# Side-chain replacements in a minibinder against archaeal ferritin

The target was an archaeal ferritin, a member of a family of helical iron-storage proteins. The site lay mostly on helices and was rich in acidic side chains, with neutral residues and a small basic patch alongside them.

Target sequence: MSTQKTVRQSADTVEENELRLEQEKAEQIVDALNTELANSYVLYHQLKKHHWVVEGAEFLPLHEFLEEAYEHVEEGADVIAERAQALGGVPVSGPTNQERRATVEFEGEDVYDVRTMFQNDLEMYGDIIESMRDSIELAENLGDYATVEILREILVTLEDDAHHFEHYLEDDTLVLEEATK

Starting binder sequence (92 residues): DPELERFLERLRERARRRGKKLVNLLLSDEDAEEIARIARRLKRRKDKNVMFYATRRHGTDTYRLFVRYDGILYPVTINERAYELFERVRQE

The predicted pose of the binder on its target:
């Protein structure tokens, strides 16, 4: 049986854009945006797993915080993907492709205690924040100030959420009470 | 490309031995020249399976080189000399 699917644009290409950013520059920026998009989805899935499995004395506040966090990550991912497309690129899609392009690594399927979950999340946030800063610098180096603005706004939200993870990990959080249960 | 693959594997191994994430591994001048030669060769061949780009962090002397190869990103730290070298390779 012959399947004839017309390909409008190959996944690894960047077409000319109407925003007048030079092709070679757009290619680099799209690659960086796809790194950040991929990282966002790895983090999204890790946060969502933690949202499903979190238990303990303060279950409800942690459950709700994790939901807010992954919603913020998904909202940022959508903006990143749309910018990559606007520059003539193809946003990275599919779980396997996203994991391959990402610079962060999913923690795995095992269920850890709450402190470990949050430690893993904070570490991933830190790695993504540093990656995001590199992508912002690339965009600025290449004169793509709209991408700079987009990524800075996403970075503010990432840093704010990471700060909340730090607060939960301080010694006076309920997560530290597991030793007395 | 076997030469690039061997080079990237050496960098990953070196980072592991030093207990560093690859992004924090500073390339020696020798490594920077080697990867630049590889980049020129692959650019002349118009190899679509690889992309190289470099950045300077605003307000610092921190520079990065990024190699996208076969879907995987290999970020490393470089010095100003290597950054200028890669800017020349990009413009060629």

All structures and binding outcomes described here were computed, and none was measured. At each step, replacements were made in the parent, the best design up to that point, and the variant was compared with it.

## Loops facing the acidic helix

Step 1 made the binder replacement Arg57Trp. The loop arginine had formed salt bridges with target Glu130 and Asp134 and rested against Glu137. Predicted affinity decreased sharply, and the parent was kept. The variant could not be placed reliably on ferritin. A bulky, neutral ring was presumably a poor substitute for a flexible cation among these carboxylates.

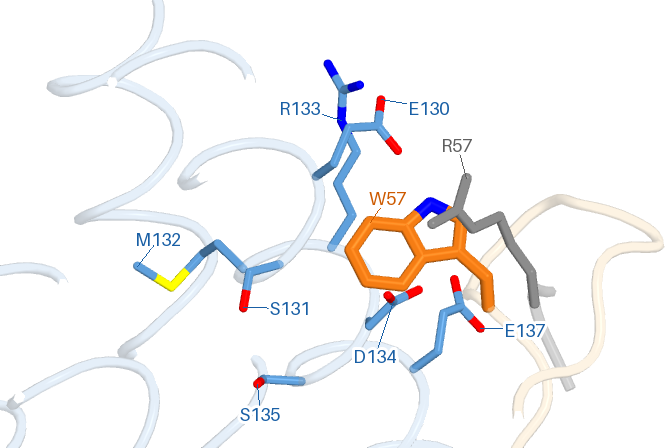
Arg57Trp laid onto the parent's pose, with the old side chain in gray, the new one in orange and target residues, including Glu130, Asp134 and Glu137, in blue. Only one of the repeated predictions is pictured each time, with dashes for its possible hydrogen bonds; a bond that most other predictions lack is treated as absent in the text.

Step 2 combined two loop replacements, Val23Arg/His58Lys. Val23 had only grazed target Asp134, while His58 had made a backbone hydrogen bond to target Glu137. The pair was predicted to boost binding and was carried forward. Arg23 formed a salt bridge with Asp134, Lys58 kept only a light contact with Glu137, and binder Arg57 lost its bridge to target Glu130. The added charge pair was a plausible source of the gain, although neither replacement was tested alone.

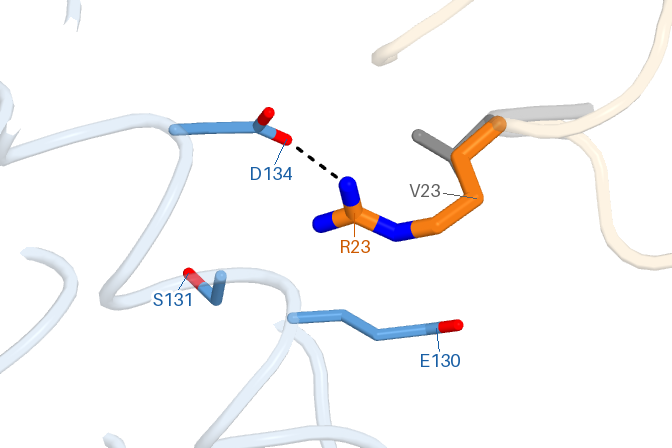
Val23Arg beside target Glu130, Ser131 and Asp134.

In step 3, Lys58Glu reversed the charge of the binder residue that had brushed target Glu137. The replacement was predicted to be harmless but offered no gain, so it was not retained. Glu58 made a glancing contact with target Glu140, suggesting that this position was too peripheral for its charge to matter much.

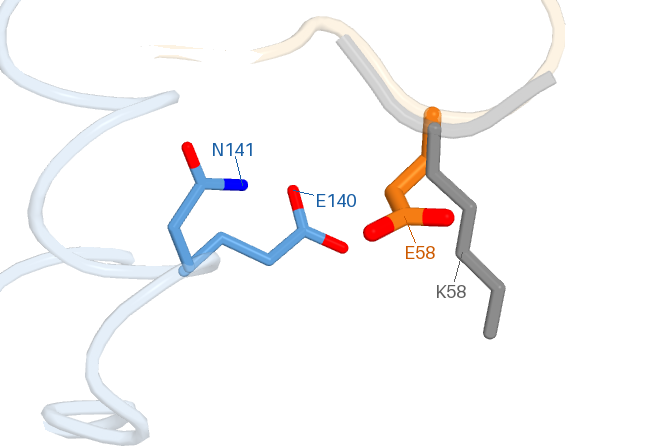
Lys58Glu with target Glu140 and Asn141.

## The flanks of the site

Step 4 introduced Lys21Glu/Leu73Asn. In the parent, loop residue Lys21 had formed a salt bridge with target Asp127, and Leu73, on the third strand, had lain against target Thr103. By the model, this variant was far less likely to bind, and it was set aside. No dependable complex emerged. Repulsion between Glu21 and Asp127, loss of the leucine's nonpolar contact, or both could have been responsible.

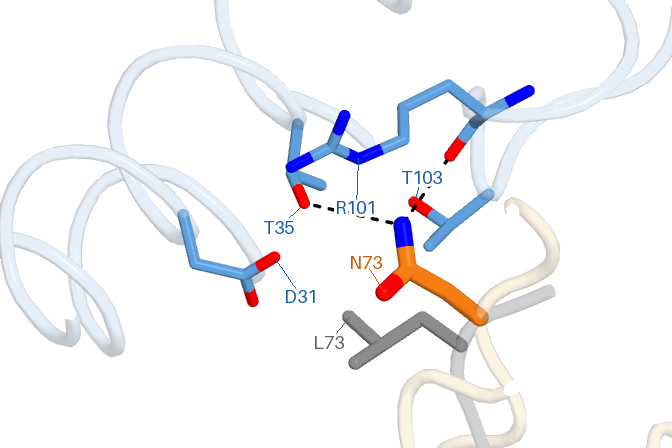
Leu73Asn with target Asp31, Thr35, Arg101 and Thr103.

Step 5, Lys21Tyr/Gly71Glu, replaced the same partner of target Asp127, along with a loop glycine that had lightly touched target Arg100 and Arg101. The combination was predicted to be very harmful and was dropped. The binder's position became uncertain. Both replacements of Lys21 had removed a positive charge facing Asp127, a possible common cause, but here the loop might also have needed the flexibility of glycine.

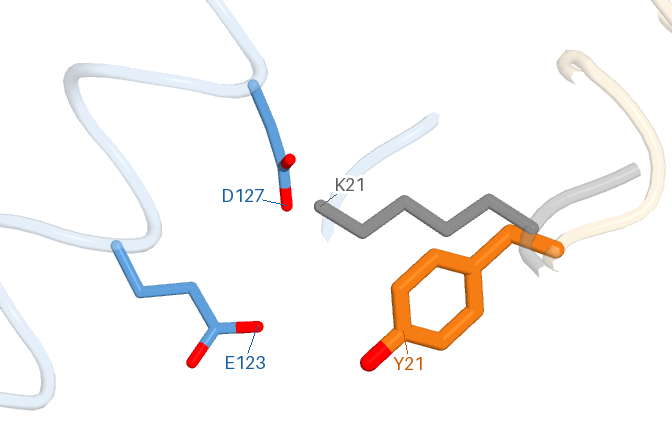
Lys21Tyr laid onto the parent's pose, near target Glu123 and Asp127.

## The central strands and adjoining loop

Step 6 tested Phe66Asn on the binder's second strand, where the aromatic ring had leaned on target Asp134. Predicted affinity was essentially unchanged, and the parent stood. Asn66 made no persistent target contact, and binder Arg57 no longer rested on target Glu137. A salt bridge appeared between binder Arg90 and target Glu24, which may have offset these losses.

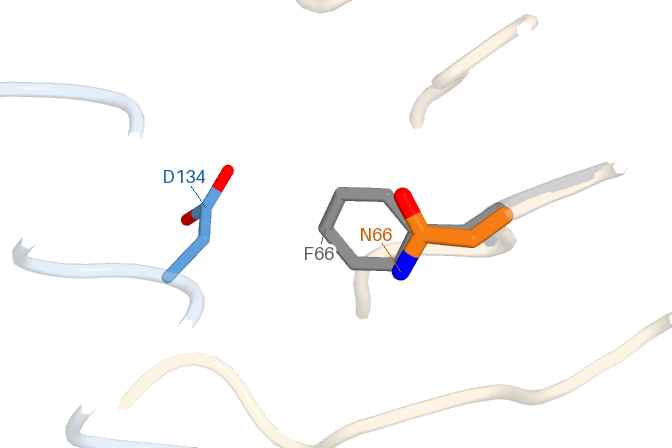
Phe66Asn opposite target Asp134.

Step 7 made Lys58His/Phe86Leu, restoring the starting histidine. Lys58 had just reached target Glu137, and Phe86, in the binder's third helix, had made no lasting contact with ferritin. Predicted affinity increased, and this variant became the parent. His58 settled against Glu137, while Leu86 remained without a steady partner. Binder Arg56 lost its backbone hydrogen bond to target Asn141, and Arg57 loosened its contact with Glu137. These changes did not clearly explain the gain, which could not be assigned to either replacement.

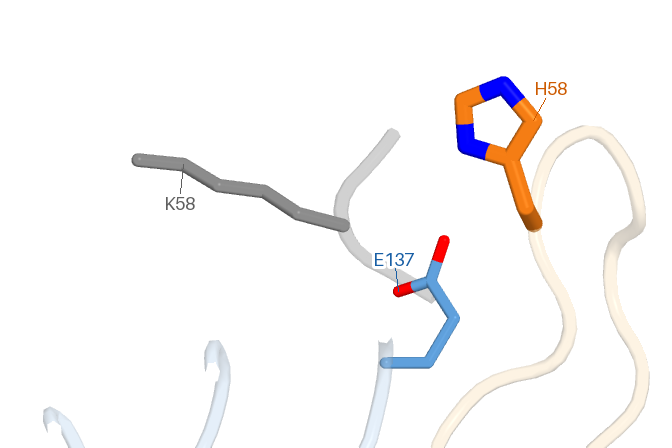
Lys58His beside target Glu137, with the earlier binder laid onto the new pose.

In step 8, Arg56Pro altered a first-strand residue that had been in marginal contact with target Glu137. The replacement was predicted to be helpful and was incorporated into the parent. Pro56 sat against target Asn141. Its compact ring may have fitted this spot better than a long, mobile arginine, and may also have stiffened the backbone leading into the loop.

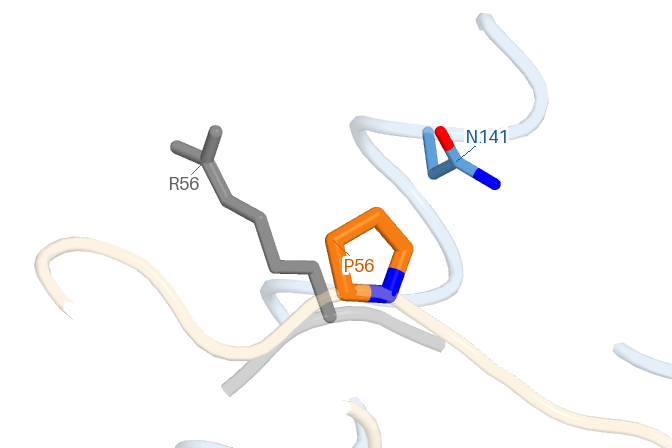
Arg56Pro next to target Asn141.

Step 9 changed the neighboring strand position with Thr55Glu. The threonine had nestled against target Glu137 and Leu138 and hydrogen-bonded to their backbone. This replacement was predicted to diminish binding greatly, and threonine was retained. The model found no convincing arrangement of the complex. A glutamate carboxylate cannot donate hydrogen bonds as a hydroxyl does, and it was probably also repelled by the acidic surface.

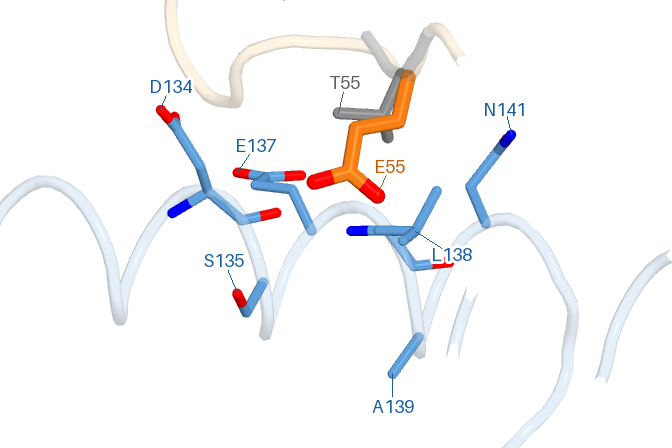
Thr55Glu laid onto the parent's pose, among target residues including Asp134, Glu137, Leu138 and Asn141.

## Loop contacts along target Glu130 to Glu137

Step 10 exchanged two binder arginines through Arg23Tyr/Arg57His. Arg23 had lain against target Ser131 and paired with Asp134, whereas Arg57 by then only skimmed target Glu137. Predicted affinity decreased steeply, and the variant was discarded. Tyr23 made faint contact with Ser131 and Asp134, and His57 had no stable partner. Elsewhere, binder Lys21 lost a salt bridge to target Glu123, Thr55 its hydrogen bond to the Glu137 backbone, and Arg64 its close fit against Asp134. Since Arg57 had touched so little, losing the Arg23 bridge seemed the likelier cause, though it was not isolated.

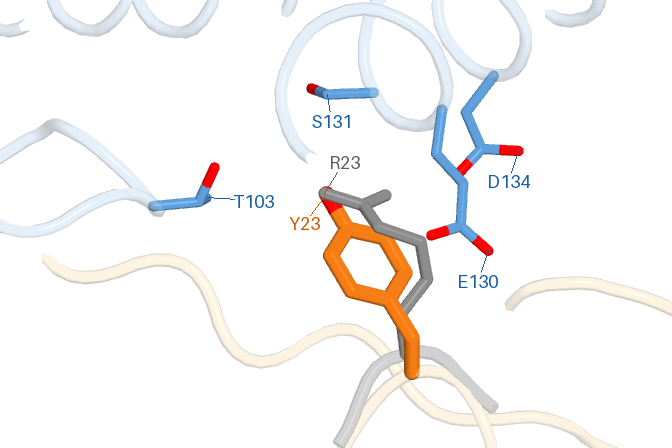
Arg23Tyr with target Thr103, Glu130, Ser131 and Asp134.

Step 11 introduced Asn24Lys/His58Asn into the binder's loops. Asn24 had grazed target Glu130, and His58 had made a backbone hydrogen bond to target Glu137. By the model, the variant was about as likely to bind as the parent, which was kept. Lys24 gained a salt bridge with Glu130, and Asn58 preserved the backbone bond. The extra bridge brought no evident benefit, perhaps because ion pairs near solvent compete with water.

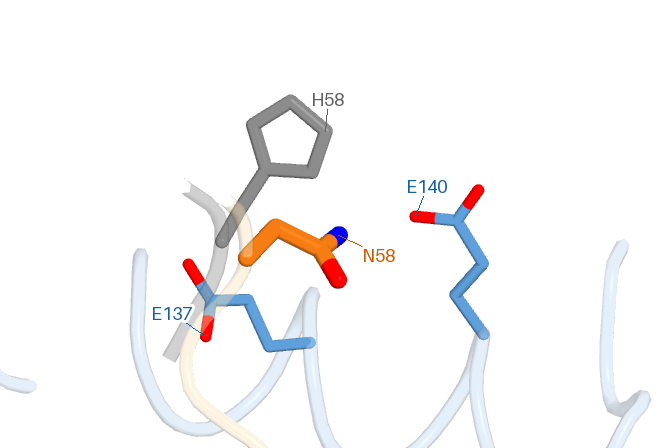
His58Asn with target Glu137 and Glu140.

## The surfaces around target Asp31 and Asp134

Step 12 made the strand replacements Pro56Tyr/Arg68Tyr. Pro56 had rested on target Asn141. Arg68 had formed a salt bridge with target Asp31 and hydrogen bonds to Thr35 and the backbone of Arg101, lying against that arginine despite their like charges. The pair was predicted to be strongly harmful and was not adopted. No reliable binding mode was obtained. Tyrosine was unlikely to reproduce the arginine's polar network, although added bulk at position 56 could also have contributed.

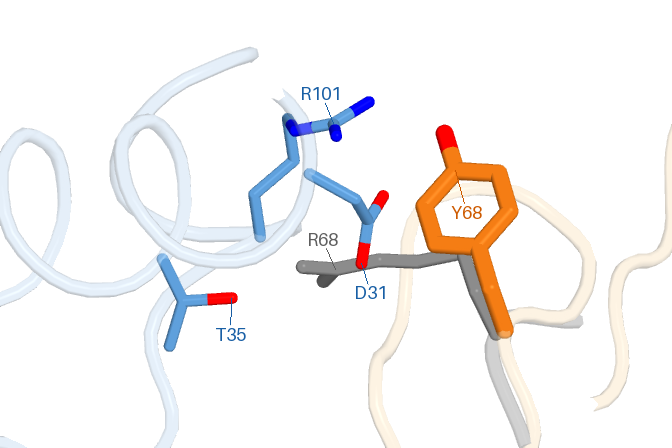
Arg68Tyr laid onto the parent's pose, with target Asp31, Thr35 and Arg101.

In step 13, Arg23Glu alone replaced the binder side chain that had touched target Ser131 and bridged to Asp134. A large decrease in predicted affinity followed, and the arginine stayed. The model could not settle on a placement for the variant. The reversal probably turned attraction to Asp134 into repulsion, consistent with a preference for positive charge at position 23.

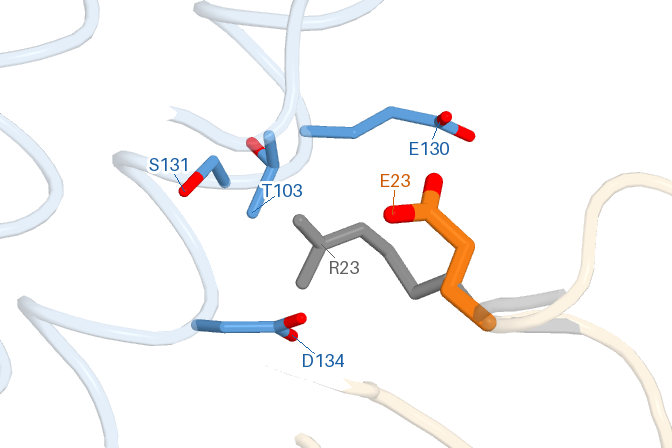
Arg23Glu laid onto the parent's pose, near target Thr103, Glu130, Ser131 and Asp134.

Step 14 tested Arg23His/Thr55Tyr. Arg23 had engaged target Ser131 and Asp134, and Thr55 had hydrogen-bonded to the backbone of target Glu137 and Leu138. The variant was much less likely to bind, by the model, and was rejected. His23 lay against target Glu130 without a salt bridge. Tyr55 hydrogen-bonded to the Asp134 backbone and contacted Glu137, Leu138 and Asn141, but binder Met51 lost its contacts with target Glu27, Gln28 and Asp31. The larger ring may have tilted the sheet away from that helix, compounding the loss of the arginine.

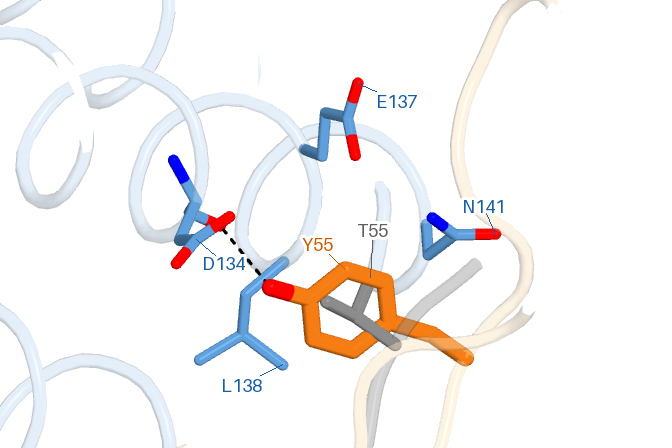
Thr55Tyr with target Asp134, Glu137, Leu138 and Asn141.

Step 15, Phe66Ala, removed the second-strand ring that had lain over target Asp134. It was predicted to diminish binding, and the parent was kept. Ala66 had no sustained target contact. Binder Arg23 also lost contact with target Ser131, Leu73 with target Thr35, and Thr55 gave up its hydrogen bond to the Glu137 backbone. Asparagine had been tolerated here in an earlier parent, so an aromatic ring did not seem essential. Alanine may have been too small to support the neighboring contacts, or the later parent may have been more sensitive.

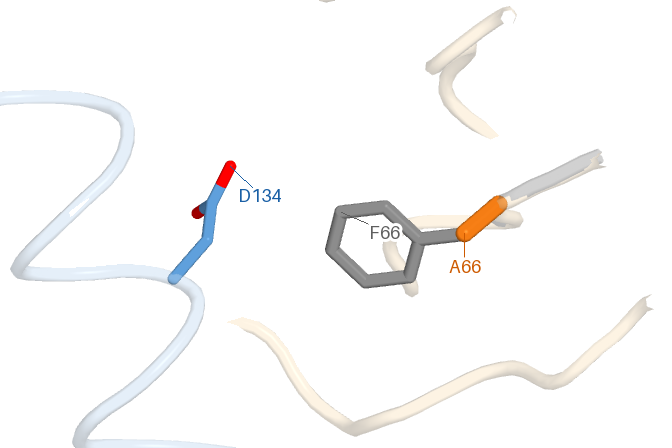
Phe66Ala opposite target Asp134.

## The interface as a whole

The best design was the variant from step 8, which differed from the start by Val23Arg/Arg56Pro/Phe86Leu. Its interface was modelled with confidence, and it was predicted to be far more likely to bind than the starting design.

Final binder sequence: DPELERFLERLRERARRRGKKLRNLLLSDEDAEEIARIARRLKRRKDKNVMFYATPRHGTDTYRLFVRYDGILYPVTINERAYELLERVRQE

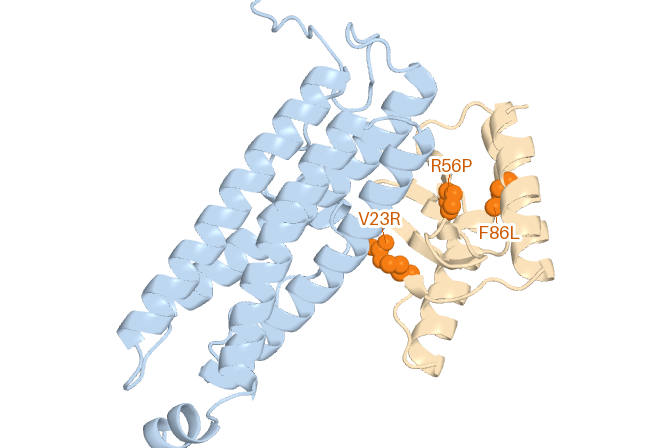
The final complex, with ferritin in pale blue, the binder in pale orange and the side chains that differ from the start as orange spheres.

The predictions favored a binder that met ferritin's carboxylates with well-placed cations: Lys21 at target Glu123 and Asp127, Arg23 and Arg64 at Asp134, and Arg68 at Asp31. Support was most direct for Arg23, since Lys21 and Arg68 were replaced only in combinations and Arg64 was never varied. Near target Glu137 to Asn141, they favored a small hydrogen-bond donor at binder position 55 and a compact proline at 56.

Binder Met51, Tyr53, Phe66, Ile72 and Leu73 supplied nonpolar and aromatic contact surface, while Asp70 paired with target Arg100 and Arg90 with target Glu24, although most of these went untested. Position 58 tolerated varied polar side chains. The predictions argued against acidic residues at 23 and 55, tryptophan at 57 and alanine at 66. Less directly, they also disfavored aromatic rings at 23 and 55 and removal of the positive charge at 21 or 68.